Researcher: The target is DmpM, the stimulatory component of phenol 2-monooxygenase from Pseudomonas sp.: SSLVYIAFQDNDNARYVVEAIIQDNPHAVVQHHPAMIRIEAEKRLEIRRETVEENLGRAWDVQEMLVDVITIGGNVDEDDDRFVLEWKN

The starting binder is this nanobody: EVQLVESGGGVVQPGGSLRLSCAASGFTLSNYVMYWYRQAAGIERELIASIYKGGSTYYVKSVKGRFTISRDNSENTMYLQMNSLRAEDTGLYYCATLFFDPRTGETHIHWGQGTLVTVSS

The predicted pose of the binder on its target:
């Protein structure tokens, strides 16, 4: 399968990040479960620092979200601007 | 297998310094983005610093200017130099990285066991 995904604990901090992911990944599908929000996409899903900072109204680093993450499906390619889930052969 | 072992914690007076170490085994540390987190009693674990593959660093506001993250690739070890320590820096300090498991297709946070830092007079 070429599906990538990330699931967050359903809390206030995670919701700002989830909103940013939806804004930047129009192909993503969001699934709400008890106490969890799962976002999945074909091949690639990108989390951008800039979009999250805009939603939060403060400086933020991508690694701050990791305490709220339940699971990550796919390979992670990260730098200081973005956190990318991608399928690779 | 993959391990992260923190050391260097202890008891120190306010204004003092400590240097924490995170020894990695089972992988080459310089190929990964590495993190330091801390957890004080009664609050959730928080990111404090990151070092990226190319050597660029990030610090949260509460520690910027006081803490320095670094690594020694020949010893496969990451460090956190903590200066001008305050009572609010007391907590359990963890190193961490993200690790892809090809058997499951998932990426996991791998945590060390932590090292305790106590700042008290």
């Amino acid at each position: 399968s070429s599906l990538v995904y990330i699931a967050f604990q359903d809390n206030d901090n995670a919701r700002y990040v989830v909103e940013a992911i939806i804004q930047d990944n129009p192909h993503a599908v969001v699934q709400h479960h008890p106490a969890m929000i799962r976002i999945e996409a074909e091949k690639r899903l990108e989390i951008r620092r800039e979009t999250v900072e805009e939603n939060l109204g403060r400086a933020w680093d991508v690694q701050e979200m990791l305490v709220d993450v339940i699971t990550i499906g796919g390979n992670v390619d990260e730098d200081d601007d973005r956190f990318v889930l991608e399928w690779k052969n | 297998e993959v391990q992260l072992v923190e050391s260097g914690g202890g008891v120190v007076q306010p204004g003092g310094s400590l240097r924490l170490s995170c020894a990695a085994s089972g992988f080459t540390l310089s190929n990964y983005v590495m993190y330091w987190y801390r957890q004080a009693a009664g609050i959730e674990r928080e990111l404090i610093a990151s070092i990226y593959k190319g050597g660029s660093t990030y610090y949260v506001k509460s520690v910027k200017g006081r803490f320095t993250i670094s690594r020694d690739n020949s010893e496969n070890t990451m460090y956190l130099q903590m200066n001008s320590l305050r009572a609010e820096d007391t907590g359990l300090y963890y190193c961490a990285t993200l690790f892809f498991d090809p058997r499951t297709g998932e990426t996991h946070i791998h945590w060390g066991q932590g090292t305790l830092v106590t700042v008290s007079s």

Modeller: Every structure and effect on binding here is a computed estimate, not a measurement.

Researcher: Numbering sequentially along each chain, should I worry that changing the binder's phenylalanine 100 to arginine might wreck binding?

Modeller: No, predicted binding stays about the same. In CDR3, Phe100 rests against the target's Gly74 and Asn75, while arginine lies against its Trp87, perhaps an even trade. The starting design remains the reference, the best so far, on which each variant is built.

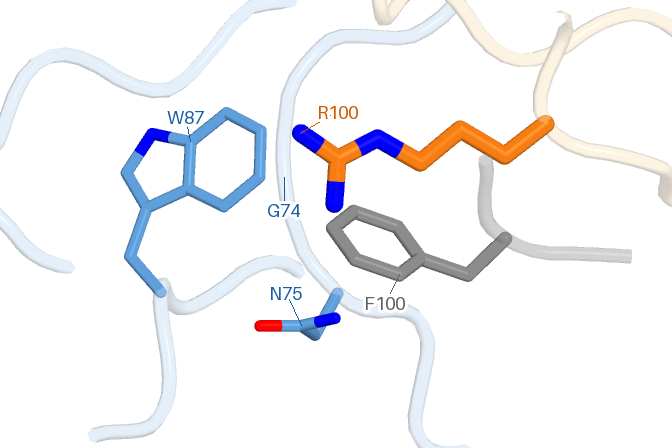
Phenylalanine 100 to arginine, with the old side chain gray, the new one orange, and target Gly74, Asn75 and Trp87 blue. Throughout, dashed lines are the polar contacts of just the one model drawn; the text counts only contacts that most of the models share.

Researcher: Is the binder improved by leucine 29 to serine, tyrosine 52 to isoleucine and isoleucine 109 to methionine?

Modeller: It appears not; predicted binding is far worse, with no reliable placement on the target. In the reference, Tyr52 hydrogen-bonds to target Asp61 and Gln63, Ile109 touches target Leu66, and Leu29 has no consistent partner. No single change can be blamed.

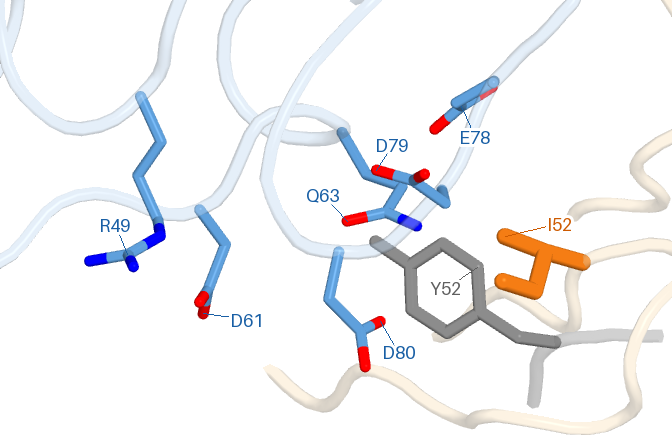
Tyrosine 52 to isoleucine, with target Asp61, Gln63, Asp79 and Asp80.

Researcher: Is the interaction likely to be reinforced by threonine 107 to leucine?

Modeller: No, likely badly undermined, and the binder's position becomes uncertain. Thr107 pairs backbone to backbone with Ile72 in a target strand, fits against Ile72 and Val76, and hydrogen-bonds to the target's Gly74 backbone. Leucine is larger and lacks the hydroxyl, which probably suits this spot poorly.

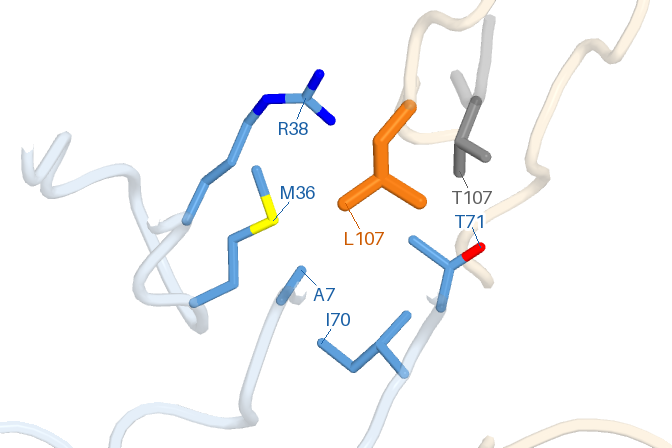
Threonine 107 to leucine, with the old binder laid onto the new pose, and target Met36, Arg38, Ile70 and Thr71.

Researcher: What's valine 33 to lysine likely to do to binding?

Modeller: Likely diminish it. Val33, in CDR1, touches target Glu78. Lysine forms a salt bridge with that residue and reaches target Gln63, but the binder's Tyr52 loses both hydrogen bonds and its Leu47 leaves target Glu64. Those bonds also vanish harmlessly with Arg100, so the contacts don't fully explain the decline.

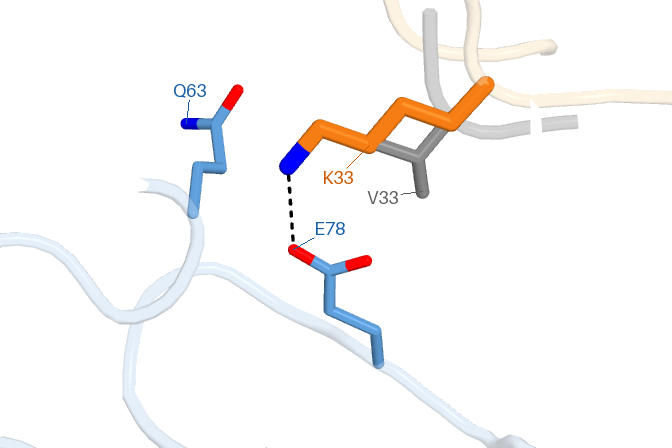
Valine 33 to lysine, with target Gln63 and Glu78.

Researcher: I'm worried that tyrosine 52 to arginine, phenylalanine 100 to histidine and threonine 107 to tyrosine might wreck binding. Should I be?

Modeller: Yes, binding is predicted to worsen greatly, and no dependable complex emerges. The changes affect both Tyr52's acidic target patch, around Asp61 and Asp80, and the target stretch from Ile72 to Val76. Crowding at binder position 107 would fit the leucine result, but it isn't isolated here.

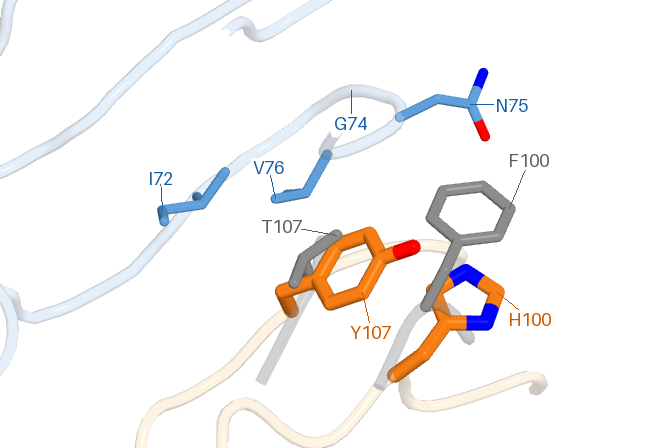
Threonine 107 to tyrosine and phenylalanine 100 to histidine, with target Ile72, Gly74, Asn75 and Val76.

Researcher: Is the binder improved by glutamate 106 to tryptophan?

Modeller: It appears not; modelled binding falls sharply. Glu106, in CDR3, hydrogen-bonds to target Tyr5 and Thr71 and leans on Ile72. A bulky ring may not fit there, though the new arrangement is too uncertain to tell.

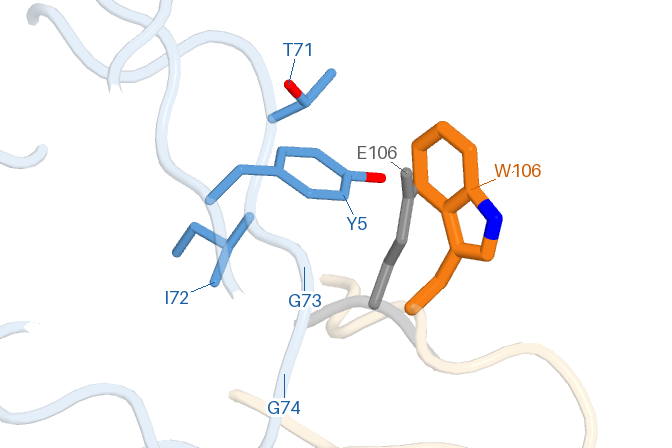
Glutamate 106 to tryptophan, with target Tyr5, Thr71 and Ile72.

Researcher: Are tyrosine 35 to methionine, threonine 107 to methionine and isoleucine 109 to threonine likely to reinforce the interaction?

Modeller: No, they likely undermine it severely, leaving no clear binding mode. In the reference, Tyr35 hydrogen-bonds to target Glu78 and, with Ile109, covers target Leu66. Losing that bond, thinning the hydrophobic cover and enlarging residue 107 could each contribute.

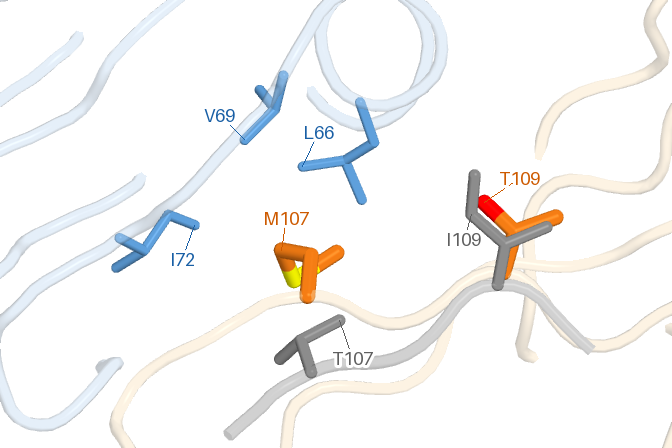
Threonine 107 to methionine and isoleucine 109 to threonine, with the old binder laid onto the new pose, and target Leu66, Val69 and Ile72.

Researcher: What's leucine 98 to arginine likely to do?

Modeller: Likely diminish binding greatly; the binder finds no convincing position. Leu98, in CDR3, sits against the target's Leu66, Val76 and Phe83. That hydrophobic cluster presumably cannot accommodate a long, charged side chain.

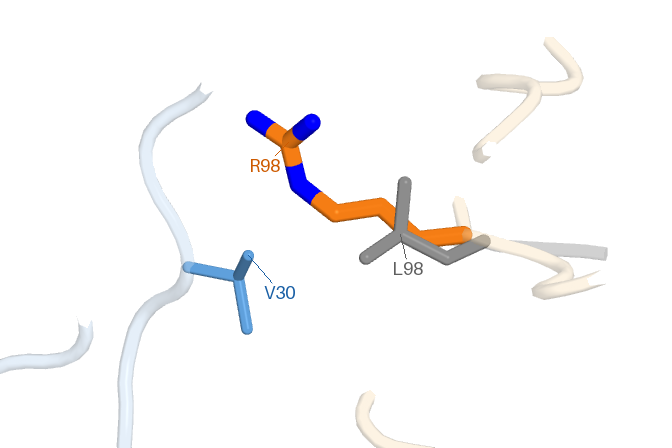
Leucine 98 to arginine, with the old binder laid onto the new pose, and target Val30.

Researcher: Should I worry that valine 33 to tyrosine and tyrosine 58 to lysine might wreck binding?

Modeller: No, they are predicted to enhance it, and this variant becomes the reference. Tyr33 keeps valine's contact with target Glu78 and adds a hydrogen bond to its backbone. In CDR2, Lys58 gives up tyrosine's hydrogen bond to target Glu64 for a salt bridge with Asp61. Positive charge plausibly suits this acidic patch, though this variant alone can't apportion the credit.

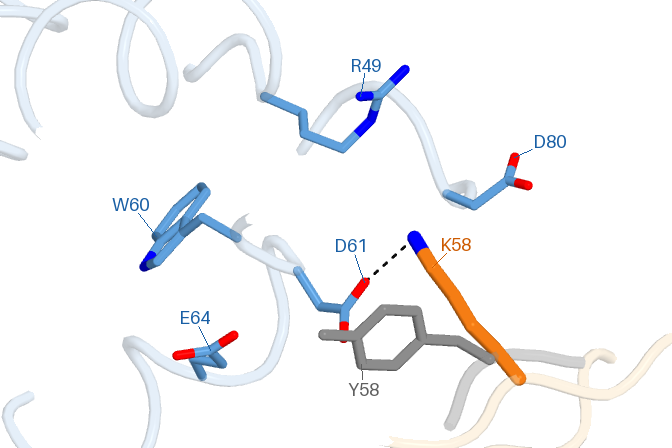
Tyrosine 58 to lysine, with target Arg49, Asp61, Glu64 and Asp80.

Researcher: Is this binder improved by tyrosine 33 to valine, lysine 58 to tyrosine and isoleucine 109 to valine?

Modeller: It appears not; predicted binding worsens. The two reversions remove the salt bridge to target Asp61 and the bond to the Glu78 backbone. Ile109 contacts target Leu66 and Val69, whereas the shorter valine only grazes Leu66, which may add to the cost.

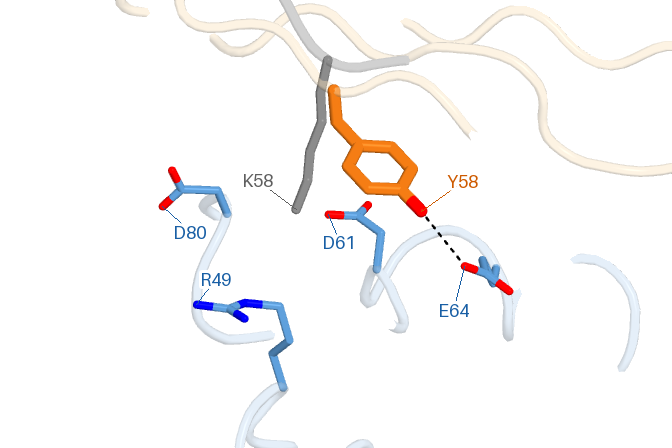
Lysine 58 to tyrosine, with target Arg49, Asp61, Glu64 and Asp80.

Researcher: Is the interaction likely to be reinforced by tyrosine 33 to histidine and threonine 107 to tyrosine?

Modeller: No, likely much weakened. His33 preserves the contacts with target Glu78. Tyr107 still pairs with target Ile72 but loses the hydrogen bond to Gly74, and the binder's Leu98 parts from target Leu66. I suspect position 107, given the leucine result, though histidine may contribute.

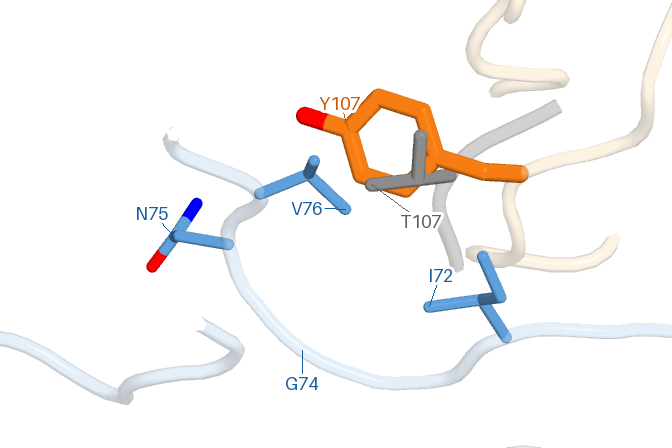
Threonine 107 to tyrosine, with target Ile72, Gly74, Asn75 and Val76.

Researcher: What are tyrosine 35 to lysine and glutamate 106 to threonine likely to do to binding?

Modeller: Likely diminish it slightly. Lys35 retains tyrosine's contacts with target Gln63 and Leu66 and replaces the hydrogen bond to Glu78 with a salt bridge. Thr106 loses glutamate's hydrogen bonds and merely brushes the target. The small net cost suggests those bonds are not essential, and that tryptophan's trouble there is bulk.

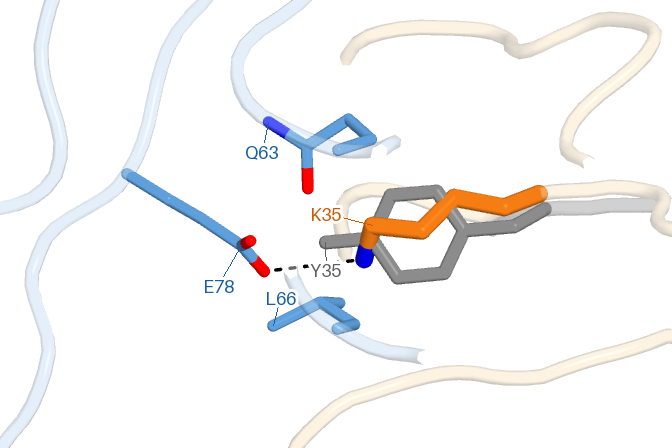
Tyrosine 35 to lysine, with target Gln63, Leu66 and Glu78.

Researcher: I'm worried tyrosine 35 to phenylalanine might wreck binding. Should I be?

Modeller: Yes, in that binding is predicted to worsen. The ring still lies against target Gln63 and Leu66, but without the hydroxyl it cannot bond to Glu78. The binder's Tyr33 also loses its bond to that residue's backbone. Position 35 seems to need a polar partner for this carboxylate.

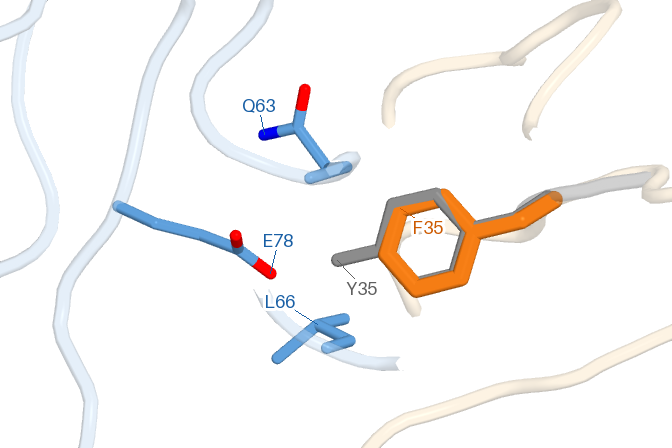
Tyrosine 35 to phenylalanine, with target Gln63, Leu66 and Glu78.

Researcher: Is the binder improved by tyrosine 33 to valine alone?

Modeller: It appears so; predicted binding improves, making this the reference. Valine touches target Glu78 without tyrosine's backbone bond, while the binder's Tyr35 gains packing against Glu78 and its Tyr52 regains a hydrogen bond to target Gln63. Perhaps the smaller residue lets its neighbours settle. Only Lys58 now differs from the start, so it accounts for the earlier gain.

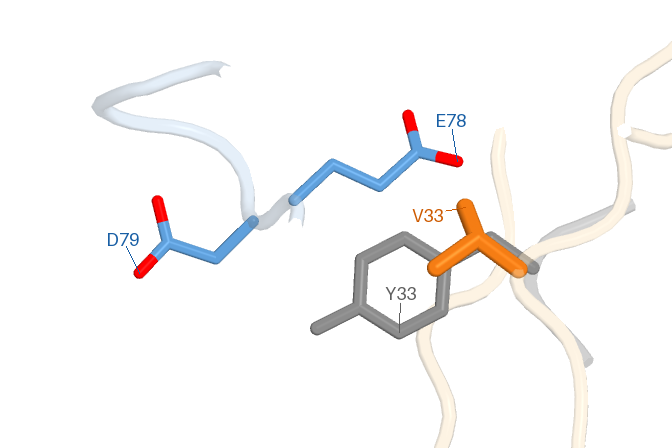
Tyrosine 33 to valine, with target Glu78 and Asp79.

Researcher: Is the interaction likely to be reinforced by tyrosine 32 to glutamine, valine 33 to tyrosine and phenylalanine 99 to leucine?

Modeller: Yes, likely slightly reinforced, and all three changes are kept. Where valine only touches target Glu78, Tyr33 also hydrogen-bonds to its backbone and to Asp77. The binder's Tyr52 and Lys58 gain contacts with target Asp80, though its Leu98 loses target Val76. Positions 32 and 99 have no lasting target contact before or after. Since valine beats tyrosine without those two changes, they may help indirectly.

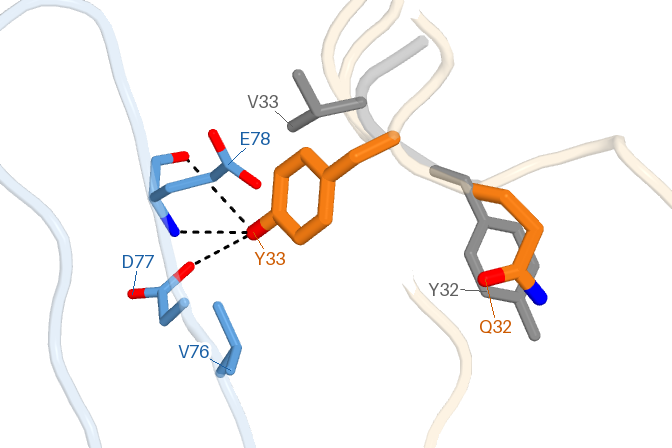
Valine 33 to tyrosine and tyrosine 32 to glutamine, with target Val76, Asp77 and Glu78.

Researcher: Which design is best overall?

Modeller: That variant, carrying Gln32, Tyr33, Lys58 and Leu99. Its interface is confidently modelled, and it is predicted to bind far better than the start: EVQLVESGGGVVQPGGSLRLSCAASGFTLSNQYMYWYRQAAGIERELIASIYKGGSTKYVKSVKGRFTISRDNSENTMYLQMNSLRAEDTGLYYCATLLFDPRTGETHIHWGQGTLVTVSS

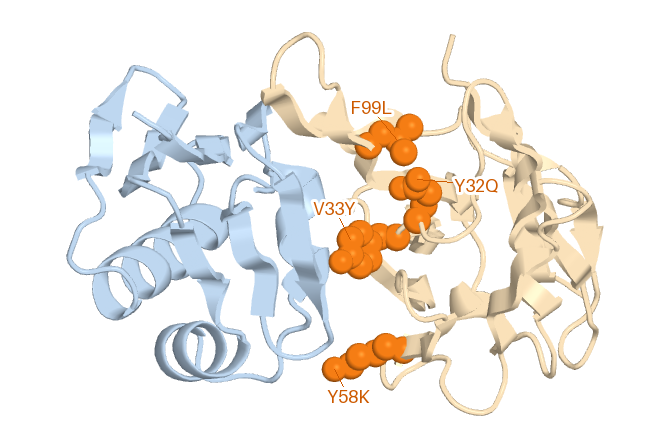
The final complex, with the target pale blue, the binder pale orange, and side chains that differ from the start as orange spheres.

Researcher: What does this target want from a binder?

Modeller: The predictions favor a CDR3 that pairs its backbone with target Ile72 and Gly74, with small, hydroxyl-bearing Thr107 there and hydrophobic Leu98 and Ile109 over target Leu66. Framework Tyr37 and Leu47 add contacts around target Gln63, though neither is varied.

On the acidic surface, they favor Lys58 opposite target Asp61, and a residue at 35, such as tyrosine, that both packs and bonds to target Glu78. Binder position 33 takes valine or tyrosine depending on its neighbours, and 100 tolerates arginine.

They argue against larger residues at 107, arginine at 98, tryptophan at 106 and phenylalanine at 35. Positive charge needs careful placement: lysine forms a salt bridge at both 58 and 33, yet is predicted to help at 58 and hurt at 33.